# A nanobody interface on UPF0122 protein PPSC2_09710

A phenylalanine stands out among the helical residues that a designed nanobody meets on the target, UPF0122 protein PPSC2_09710. All structures and effects described here are model predictions, untested by experiment.

Target sequence: MSQENRLEKTNRINRLFDFYEPLLTEKQQMFLKYYFHDDFSLGEIASEFQISRQAVYEHIKRAEQVLEMYEEKLGLLSKHERRIQDLEELNATLYDAFGKVGKPDKDTLQHVQQIVNRLQEL

Starting nanobody: QVQLVESGGGLVQAGGSLRLSCAASGRTRSIYATGWFRQAPGKEREFVAVVNEDGDRIDYAHSVKGRFTISRDNAKNTVYLQMNSLKPEDTAVYYCAVIGLRLFRGLLAYWGQGTQVTVSS

Backbone model:
Amino acid sequence: MSQENRLEKTNRINRLFDFYEPLLTEKQQMFLKYYFHDDFSLGEIASEFQISRQAVYEHIKRAEQVLEMYEEKLGLLSKHERRIQDLEELNATLYDAFGKVGKPDKDTLQHVQQIVNRLQEL
Amino acid sequence: QVQLVESGGGLVQAGGSLRLSCAASGRTRSIYATGWFRQAPGKEREFVAVVNEDGDRIDYAHSVKGRFTISRDNAKNTVYLQMNSLKPEDTAVYYCAVIGLRLFRGLLAYWGQGTQVTVSS
Repeated sequence: MSQENRLEKTNRINRLFDFYEPLLTEKQQMFLKYYFHDDFSLGEIASEFQISRQAVYEHIKRAEQVLEMYEEKLGLLSKHERRIQDLEELNATLYDAFGKVGKPDKDTLQHVQQIVNRLQEL
Repeated sequence: QVQLVESGGGLVQAGGSLRLSCAASGRTRSIYATGWFRQAPGKEREFVAVVNEDGDRIDYAHSVKGRFTISRDNAKNTVYLQMNSLKPEDTAVYYCAVIGLRLFRGLLAYWGQGTQVTVSS
């Protein structure tokens, strides 16, 4: 696996963890936090929980599999990121409308308001 | 701000059936999925089944596929888990979870209190 692919996988697991954390057990949350957020080694985590390094590795891998399973079954991170992209598109539209010389017309303002209303219902 | 009322657990003989219910009230407009999870004694809580708000994405844990059916009644804001062909291995506390999505806060989960299911030999 290339270095780019390892970074992409790590970034994906971190995005999944940050997003799906409310569905994880407390134990799963603690292992992933120590490993991904606090940068503890497997040995340091093993010492903290008084288990073997192999057991720590297995807990982390299972928690990663659970995160991937949630996205496979629910697709909610993908949906959330699309909605953030819609907000960014709205911001760019507003910038173009109000950063240009002149004032936006009534139809443009109504369209902007309709987009905002849709996003707020999420 | 979502309130959950779970019901339908109990004691049943192997091969029998139970139907669990999870009724949601309060701020239900932001509910995007409802799932069932279970925790057997001495084990971690595990996924059982999930259905999204539209009812077009349904999935199951491998261990229950073909025996359990999740369904949704949007008029009542209630999700059901029909459990057929129950085995002693299905003995657990079953939890309902309602999954919401907030634009700037991300995923929110609201958990029920759990209902005991005991399957005797």

Residues are numbered sequentially along each chain, not by an antibody scheme. Every mutation is in the nanobody, and each mutant is compared with the parent, the best design up to that point.

## CDR3 and the patch around target Phe19

In Y32R/E53S/I99V/L107E, the replaced Tyr32 touches target Lys79 and Arg83, Ile99 meets target Leu23, and Leu107 covers target Phe19, Tyr20, Pro22 and Leu23; Glu53 has no steady partner. Computed binding goes down sharply, and no reliable pose emerges. A charge on that nonpolar patch is a plausible cause.

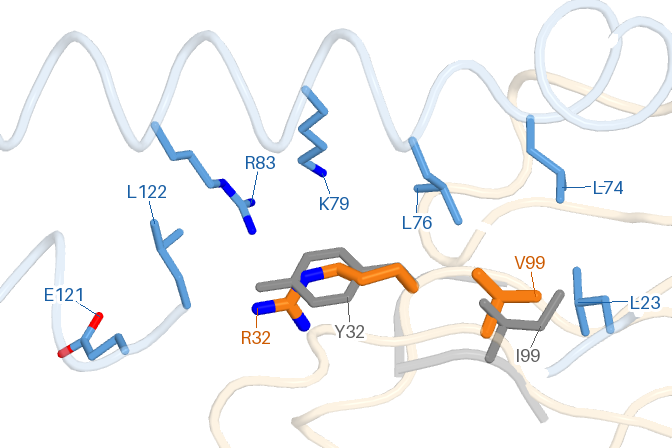
Y32R and I99V overlaid on the parent's pose near target Leu23, Lys79 and Arg83, with old side chains gray, new ones orange and target residues blue. Throughout, dashed lines are the polar contacts of just the one model drawn; the text follows the consensus of the predictions, so the two can differ.

A33N/L101P/F104L/G106S alters Leu101, which lies against target Phe19, Lys79 and His80, and Phe104, against target Leu87; Ala33 and Gly106 only graze the target. The predicted loss is large and the pose uncertain. Proline may distort CDR3, though its effect is not isolated.

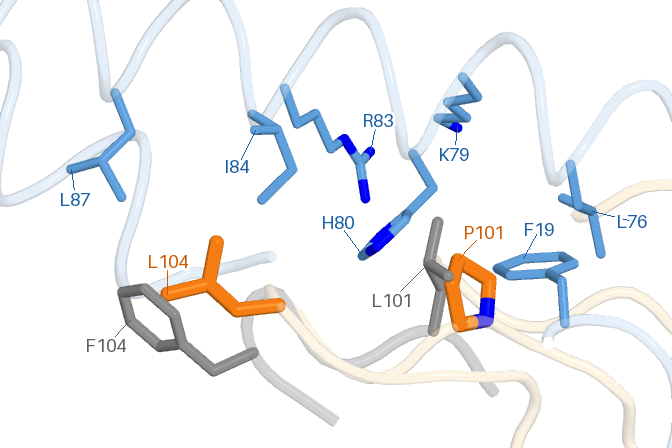
F104L and L101P overlaid on the parent's pose near target Phe19, His80 and Leu87.

F104S/L107I changes the side chains on target Leu87 and the Phe19 patch. Computed binding holds about level, and the parent is kept. Ile107 covers the same four residues, while Ser104 hydrogen-bonds to the backbone of target Gln120 and Glu121. Isoleucine probably suits the patch because it preserves leucine's size and nonpolar character.

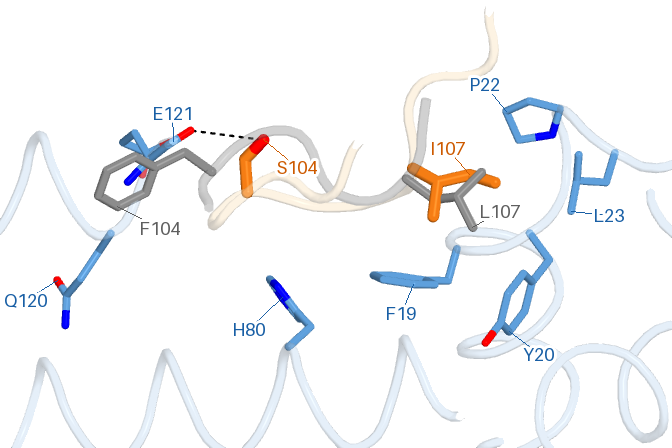
L107I and F104S with target Phe19, Tyr20, Gln120 and Glu121.

Y32F/A33P/L103M/G106L removes the hydroxyl of Tyr32, a hydrogen-bond partner of target Arg83, and replaces Leu103, on target Arg83 and Ile84, along with the lightly engaged Ala33 and Gly106. A large predicted loss follows, without a dependable pose. Proline could strain CDR1, or leucine could crowd the glycine's place.

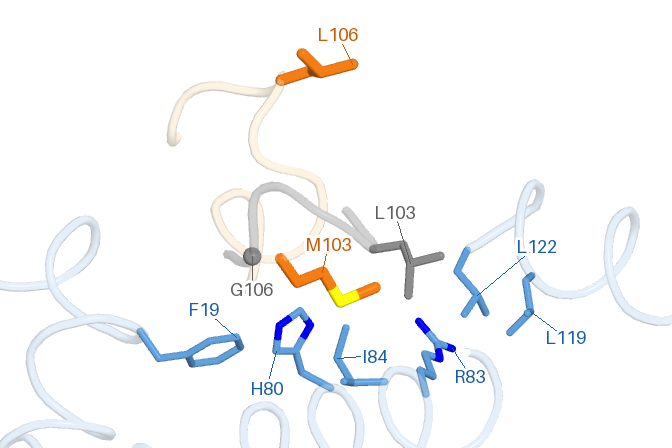
L103M and G106L overlaid on the parent's pose near target Phe19, Arg83 and Ile84.

Y32W/I99E/L101K/L107F exchanges the tyrosine at target Lys79 and three aliphatic residues around target Phe19 and Leu23. Computed binding goes far down, and the placement is unresolved. Two new charges in nonpolar surroundings are likely to be costly.

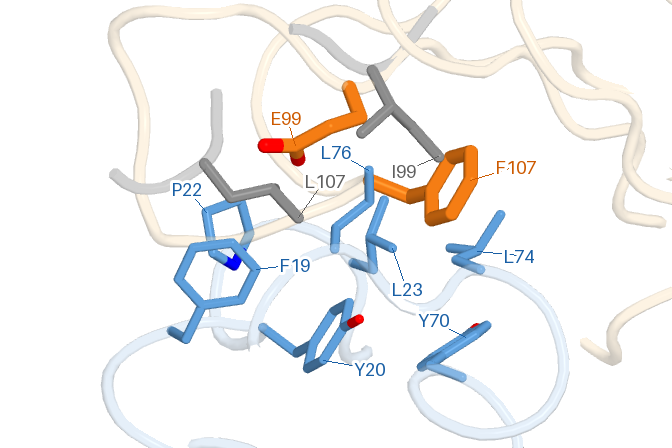
L107F and I99E overlaid on the parent's pose near target Phe19, Tyr20 and Leu23.

L101V/L107M replaces both leucines that touch target Phe19. The result is a predicted loss, with no trustworthy pose. Flexible methionine may fit less snugly, but the two mutations cannot be separated here.

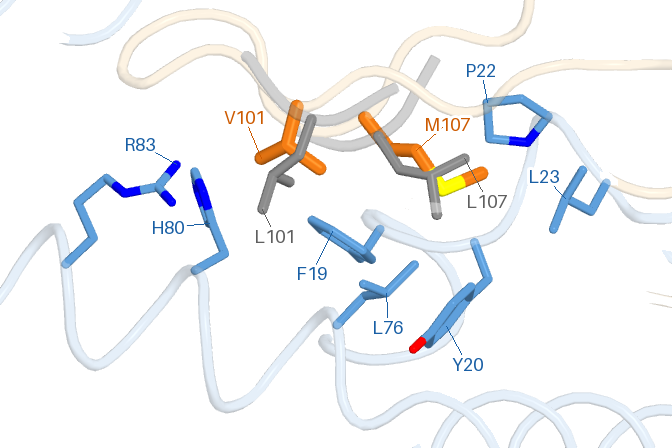
L107M and L101V with target Phe19, Pro22 and His80.

Y32D/E53H/R105I/L107A changes the contacts with target Lys79, Arg83 and the Phe19 patch, plus the unpartnered Glu53 and Arg105. Computed binding goes down and the pose is unsettled. Alanine is probably too short to cover the patch.

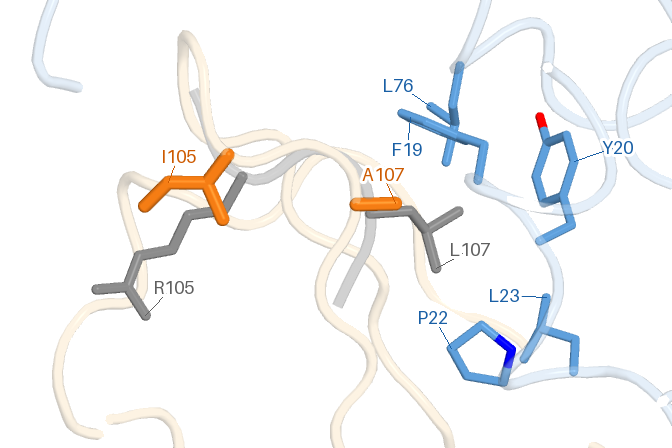
L107A and R105I with target Phe19, Tyr20 and Leu23.

## Target Lys73, Lys79 and Arg83

Y32R/I99V/L103Y/G106L alters both side chains on target Arg83, the isoleucine on target Leu23 and the glycine skimming target Phe19 and His80. The predicted loss is large, and the model finds no convincing arrangement. I99V and G106L have each appeared in an earlier large loss, so either may contribute.

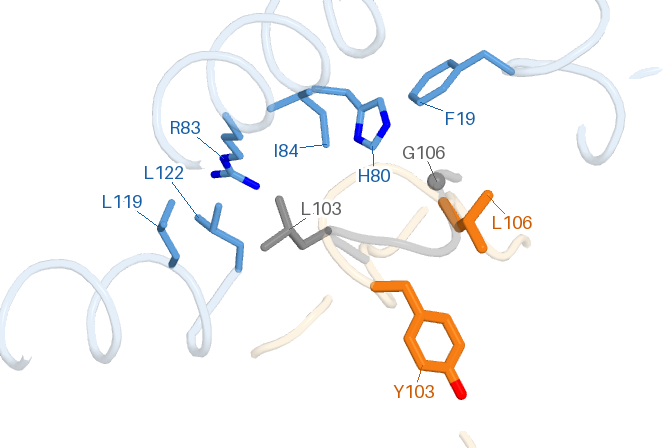
L103Y and G106L overlaid on the parent's pose near target Phe19, His80 and Arg83.

Y32R/V50I/R57N/L103Y pairs the same mutations near target Arg83 with changes to Val50, on target Leu74, and Arg57, which bonds to the backbone of target Glu72 and Leu74. Computed binding is essentially unchanged, and the parent stays. Ile50 adds target Tyr70, Asn57 meets target Lys73, and Tyr103 reaches target Leu119. This packing may offset placing Arg32 beside the positive target Lys79 and Arg83, and losing the salt bridge from nanobody Asp59 to target Lys73. Arg32 and Tyr103 thus appear tolerable, which points to I99V or G106L in the preceding mutant.

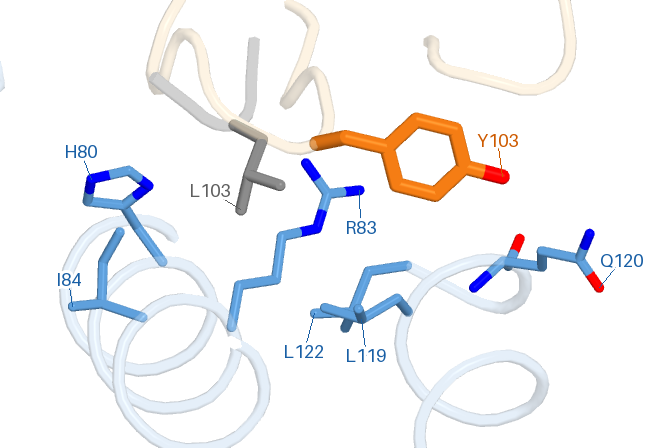
L103Y with target Arg83, Ile84 and Leu119.

Y32L/R57Y/G106S/A109L replaces the hydrogen-bonding Tyr32 and Arg57, the glycine near target Phe19, and Ala109 on target Pro22. Computed binding goes down steeply, leaving the pose in doubt. Every substitution of Gly106 accompanies a large loss, suggesting that the loop needs its smallness or flexibility.

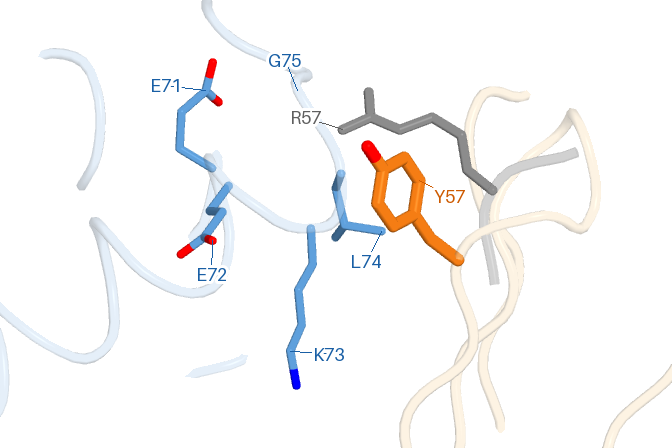
R57Y with target Glu72, Lys73 and Leu74.

Y32E/R105T changes the tyrosine at target Lys79 and Arg83 and an arginine with no steady contact. The predicted gain is large, and this mutant becomes the parent. Glu32 forms salt bridges with both basic residues and rests on target Leu76, while Thr105 only brushes target Leu122. Charge complementarity is the likely reason, although R105T may contribute. The earlier Asp32 is shorter and came with L107A, which may have masked any benefit.

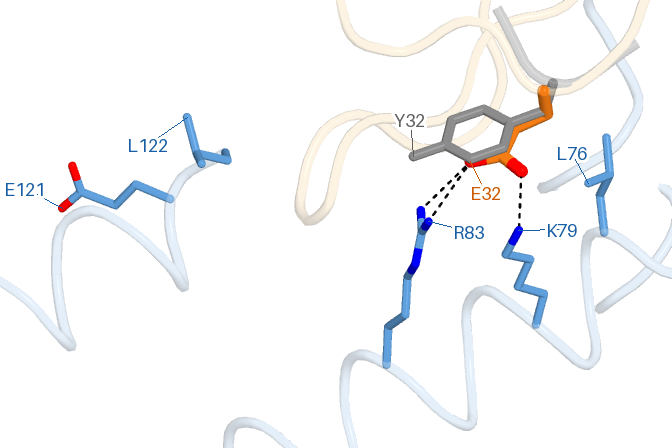
Y32E with target Leu76, Lys79 and Arg83.

## Target His80 and the C-terminus

L101W/F104I replaces the leucine on target Phe19, Lys79 and His80, and Phe104, which in this parent spreads over target Ile84, Leu87 and Leu119 through Leu122. Computed binding goes down substantially. Trp101 hydrogen-bonds to target His80 and reaches Arg83, but Ile104 scarcely meets the target, and nanobody Leu103 leaves Arg83. The bulky indole may displace the loop tip.

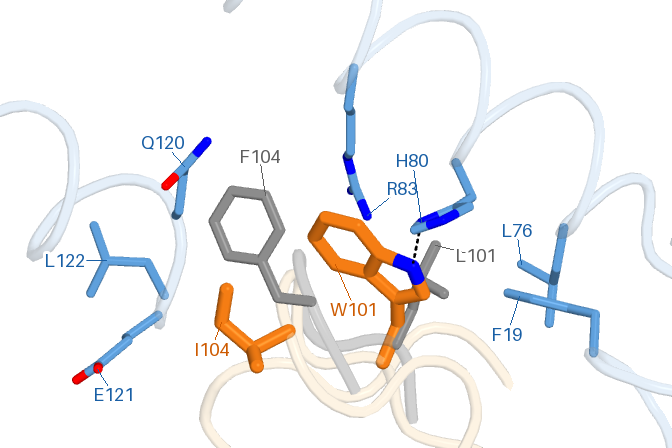
L101W and F104I with target Phe19, His80, Arg83 and Glu121.

In D56G/R102Y/L103I/F104R, the replaced Asp56 has no steady partner, Arg102 grazes target His80 and Leu122, Leu103 touches target Arg83, Ile84 and Leu122, and Phe104 has its broad contact. A predicted gain makes this the new parent. Ile103 lies on target Arg83 and Leu87, and nanobody Asn52 bonds to the backbone of target Lys73, yet Gly56, Tyr102 and Arg104 touch little or nothing. The contacts do not explain the gain. Phe104 appears dispensable, strengthening the case against Trp101.

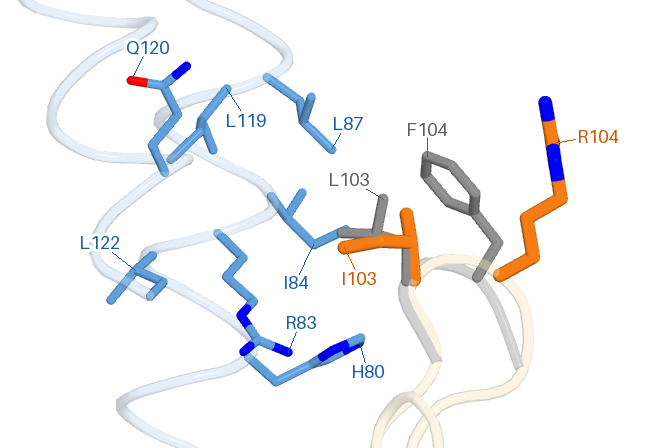
L103I and F104R with target Arg83, Leu87 and Leu122.

## CDR1, CDR2 and target Lys73 to Leu76

E32Q/R57L/D59Q/I103M removes the charges of Glu32, paired with target Lys79 and Arg83, and of Arg57 and Asp59, both bonded to target Lys73; it also replaces the isoleucine on target Arg83 and Leu87. Computed binding goes down. The glutamines hydrogen-bond to the lysines, Leu57 makes only slight contact, and Met103 adds target Ile84. Trading salt bridges for neutral bonds probably outweighs the extra packing.

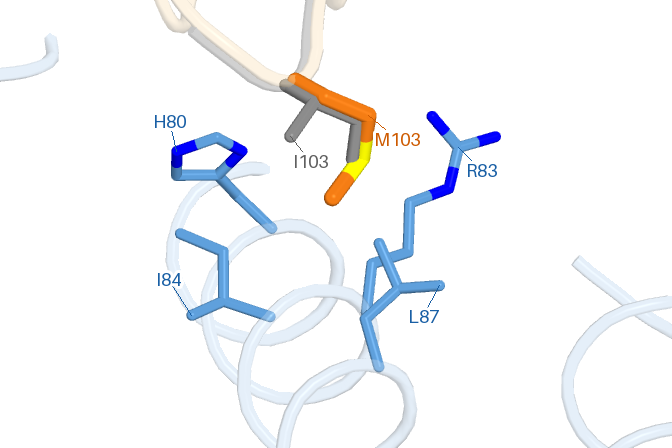
I103M with target Arg83, Ile84 and Leu87.

S30G/N52L/I58T/L101V alters the unpartnered Ser30 and Ile58, the asparagine bonded to target Lys73, and the leucine on target Phe19, Lys79 and His80. Computed binding goes up, and all four mutations are carried forward. Leu52 settles on target Leu74, and Val101 fits against target Phe19, Leu76 and His80; Gly30 and Thr58 make no steady contact. Better nonpolar packing is a plausible reason. With valine accepted here, L107M seems the likelier cause of the earlier L101V/L107M loss.

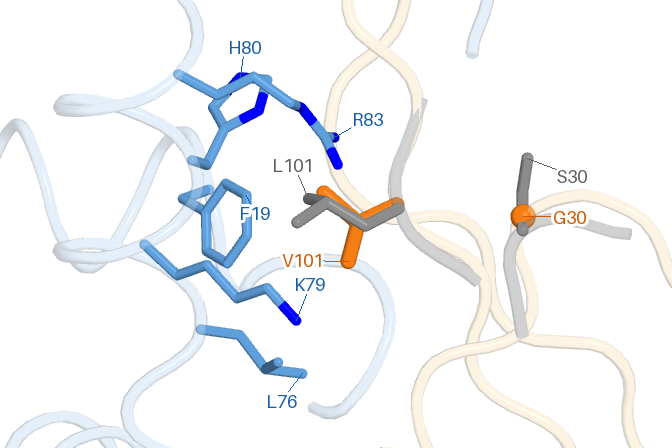
L101V and S30G with target Phe19, Leu76 and His80.

E32I/L52Y/Y102F/L107A replaces the glutamate bridging target Lys79 and Arg83, the leucines on target Leu74 and the Phe19 patch, and the peripheral Tyr102. The predicted loss is large, with no reliable pose. Removing salt bridges while uncovering the patch probably weakens two anchors at once.

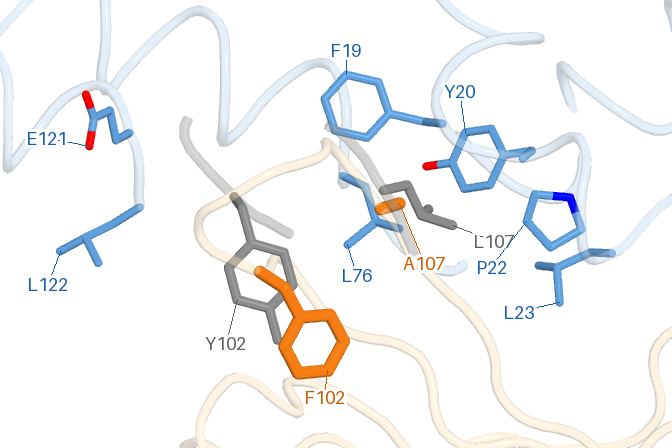
L107A and Y102F with target Phe19, Tyr20, Leu23 and Leu122.

## The interface as a whole

The best design combines Y32E/R105T, D56G/R102Y/L103I/F104R and S30G/N52L/I58T/L101V. It shows a large predicted gain over the start and a confidently modelled interface.

Final nanobody: QVQLVESGGGLVQAGGSLRLSCAASGRTRGIEATGWFRQAPGKEREFVAVVLEDGGRTDYAHSVKGRFTISRDNAKNTVYLQMNSLKPEDTAVYYCAVIGVYIRTGLLAYWGQGTQVTVSS

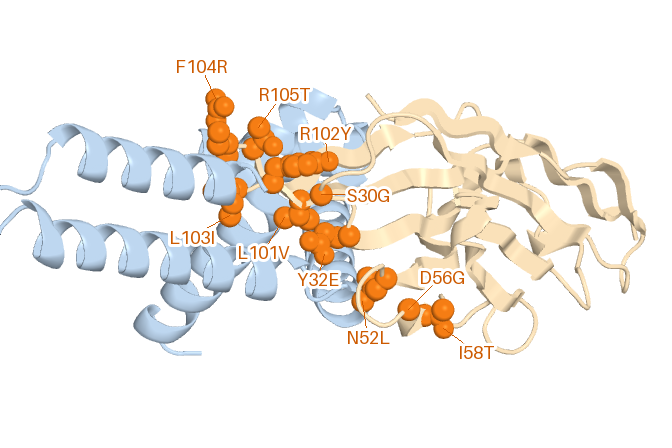
The final complex, with the target pale blue, the nanobody pale orange and side chains that differ from the start as orange spheres.

The predictions favor branched aliphatic side chains on the target's nonpolar surfaces: leucine or isoleucine at nanobody position 107 over Phe19, Tyr20, Pro22 and Leu23, with Ile99 beside Leu23, Val101 against Phe19 and His80, Val50 and Leu52 on Leu74, and Ile103 on Arg83 and Leu87. They favor acids opposite the basic residues, with Glu32 at target Lys79 and Arg83 and Asp59 at target Lys73. Nanobody Phe37 and Phe47, never varied, cover target Tyr70. Position 104 appears more permissive, although its arginine pairs with target Glu121 in the final model.

Judging from mutants that all combine several changes, the predictions favor keeping Gly106 and avoiding charges at 99, 101 or 107, proline or tryptophan at 101, alanine at 107, and removal of the two acids.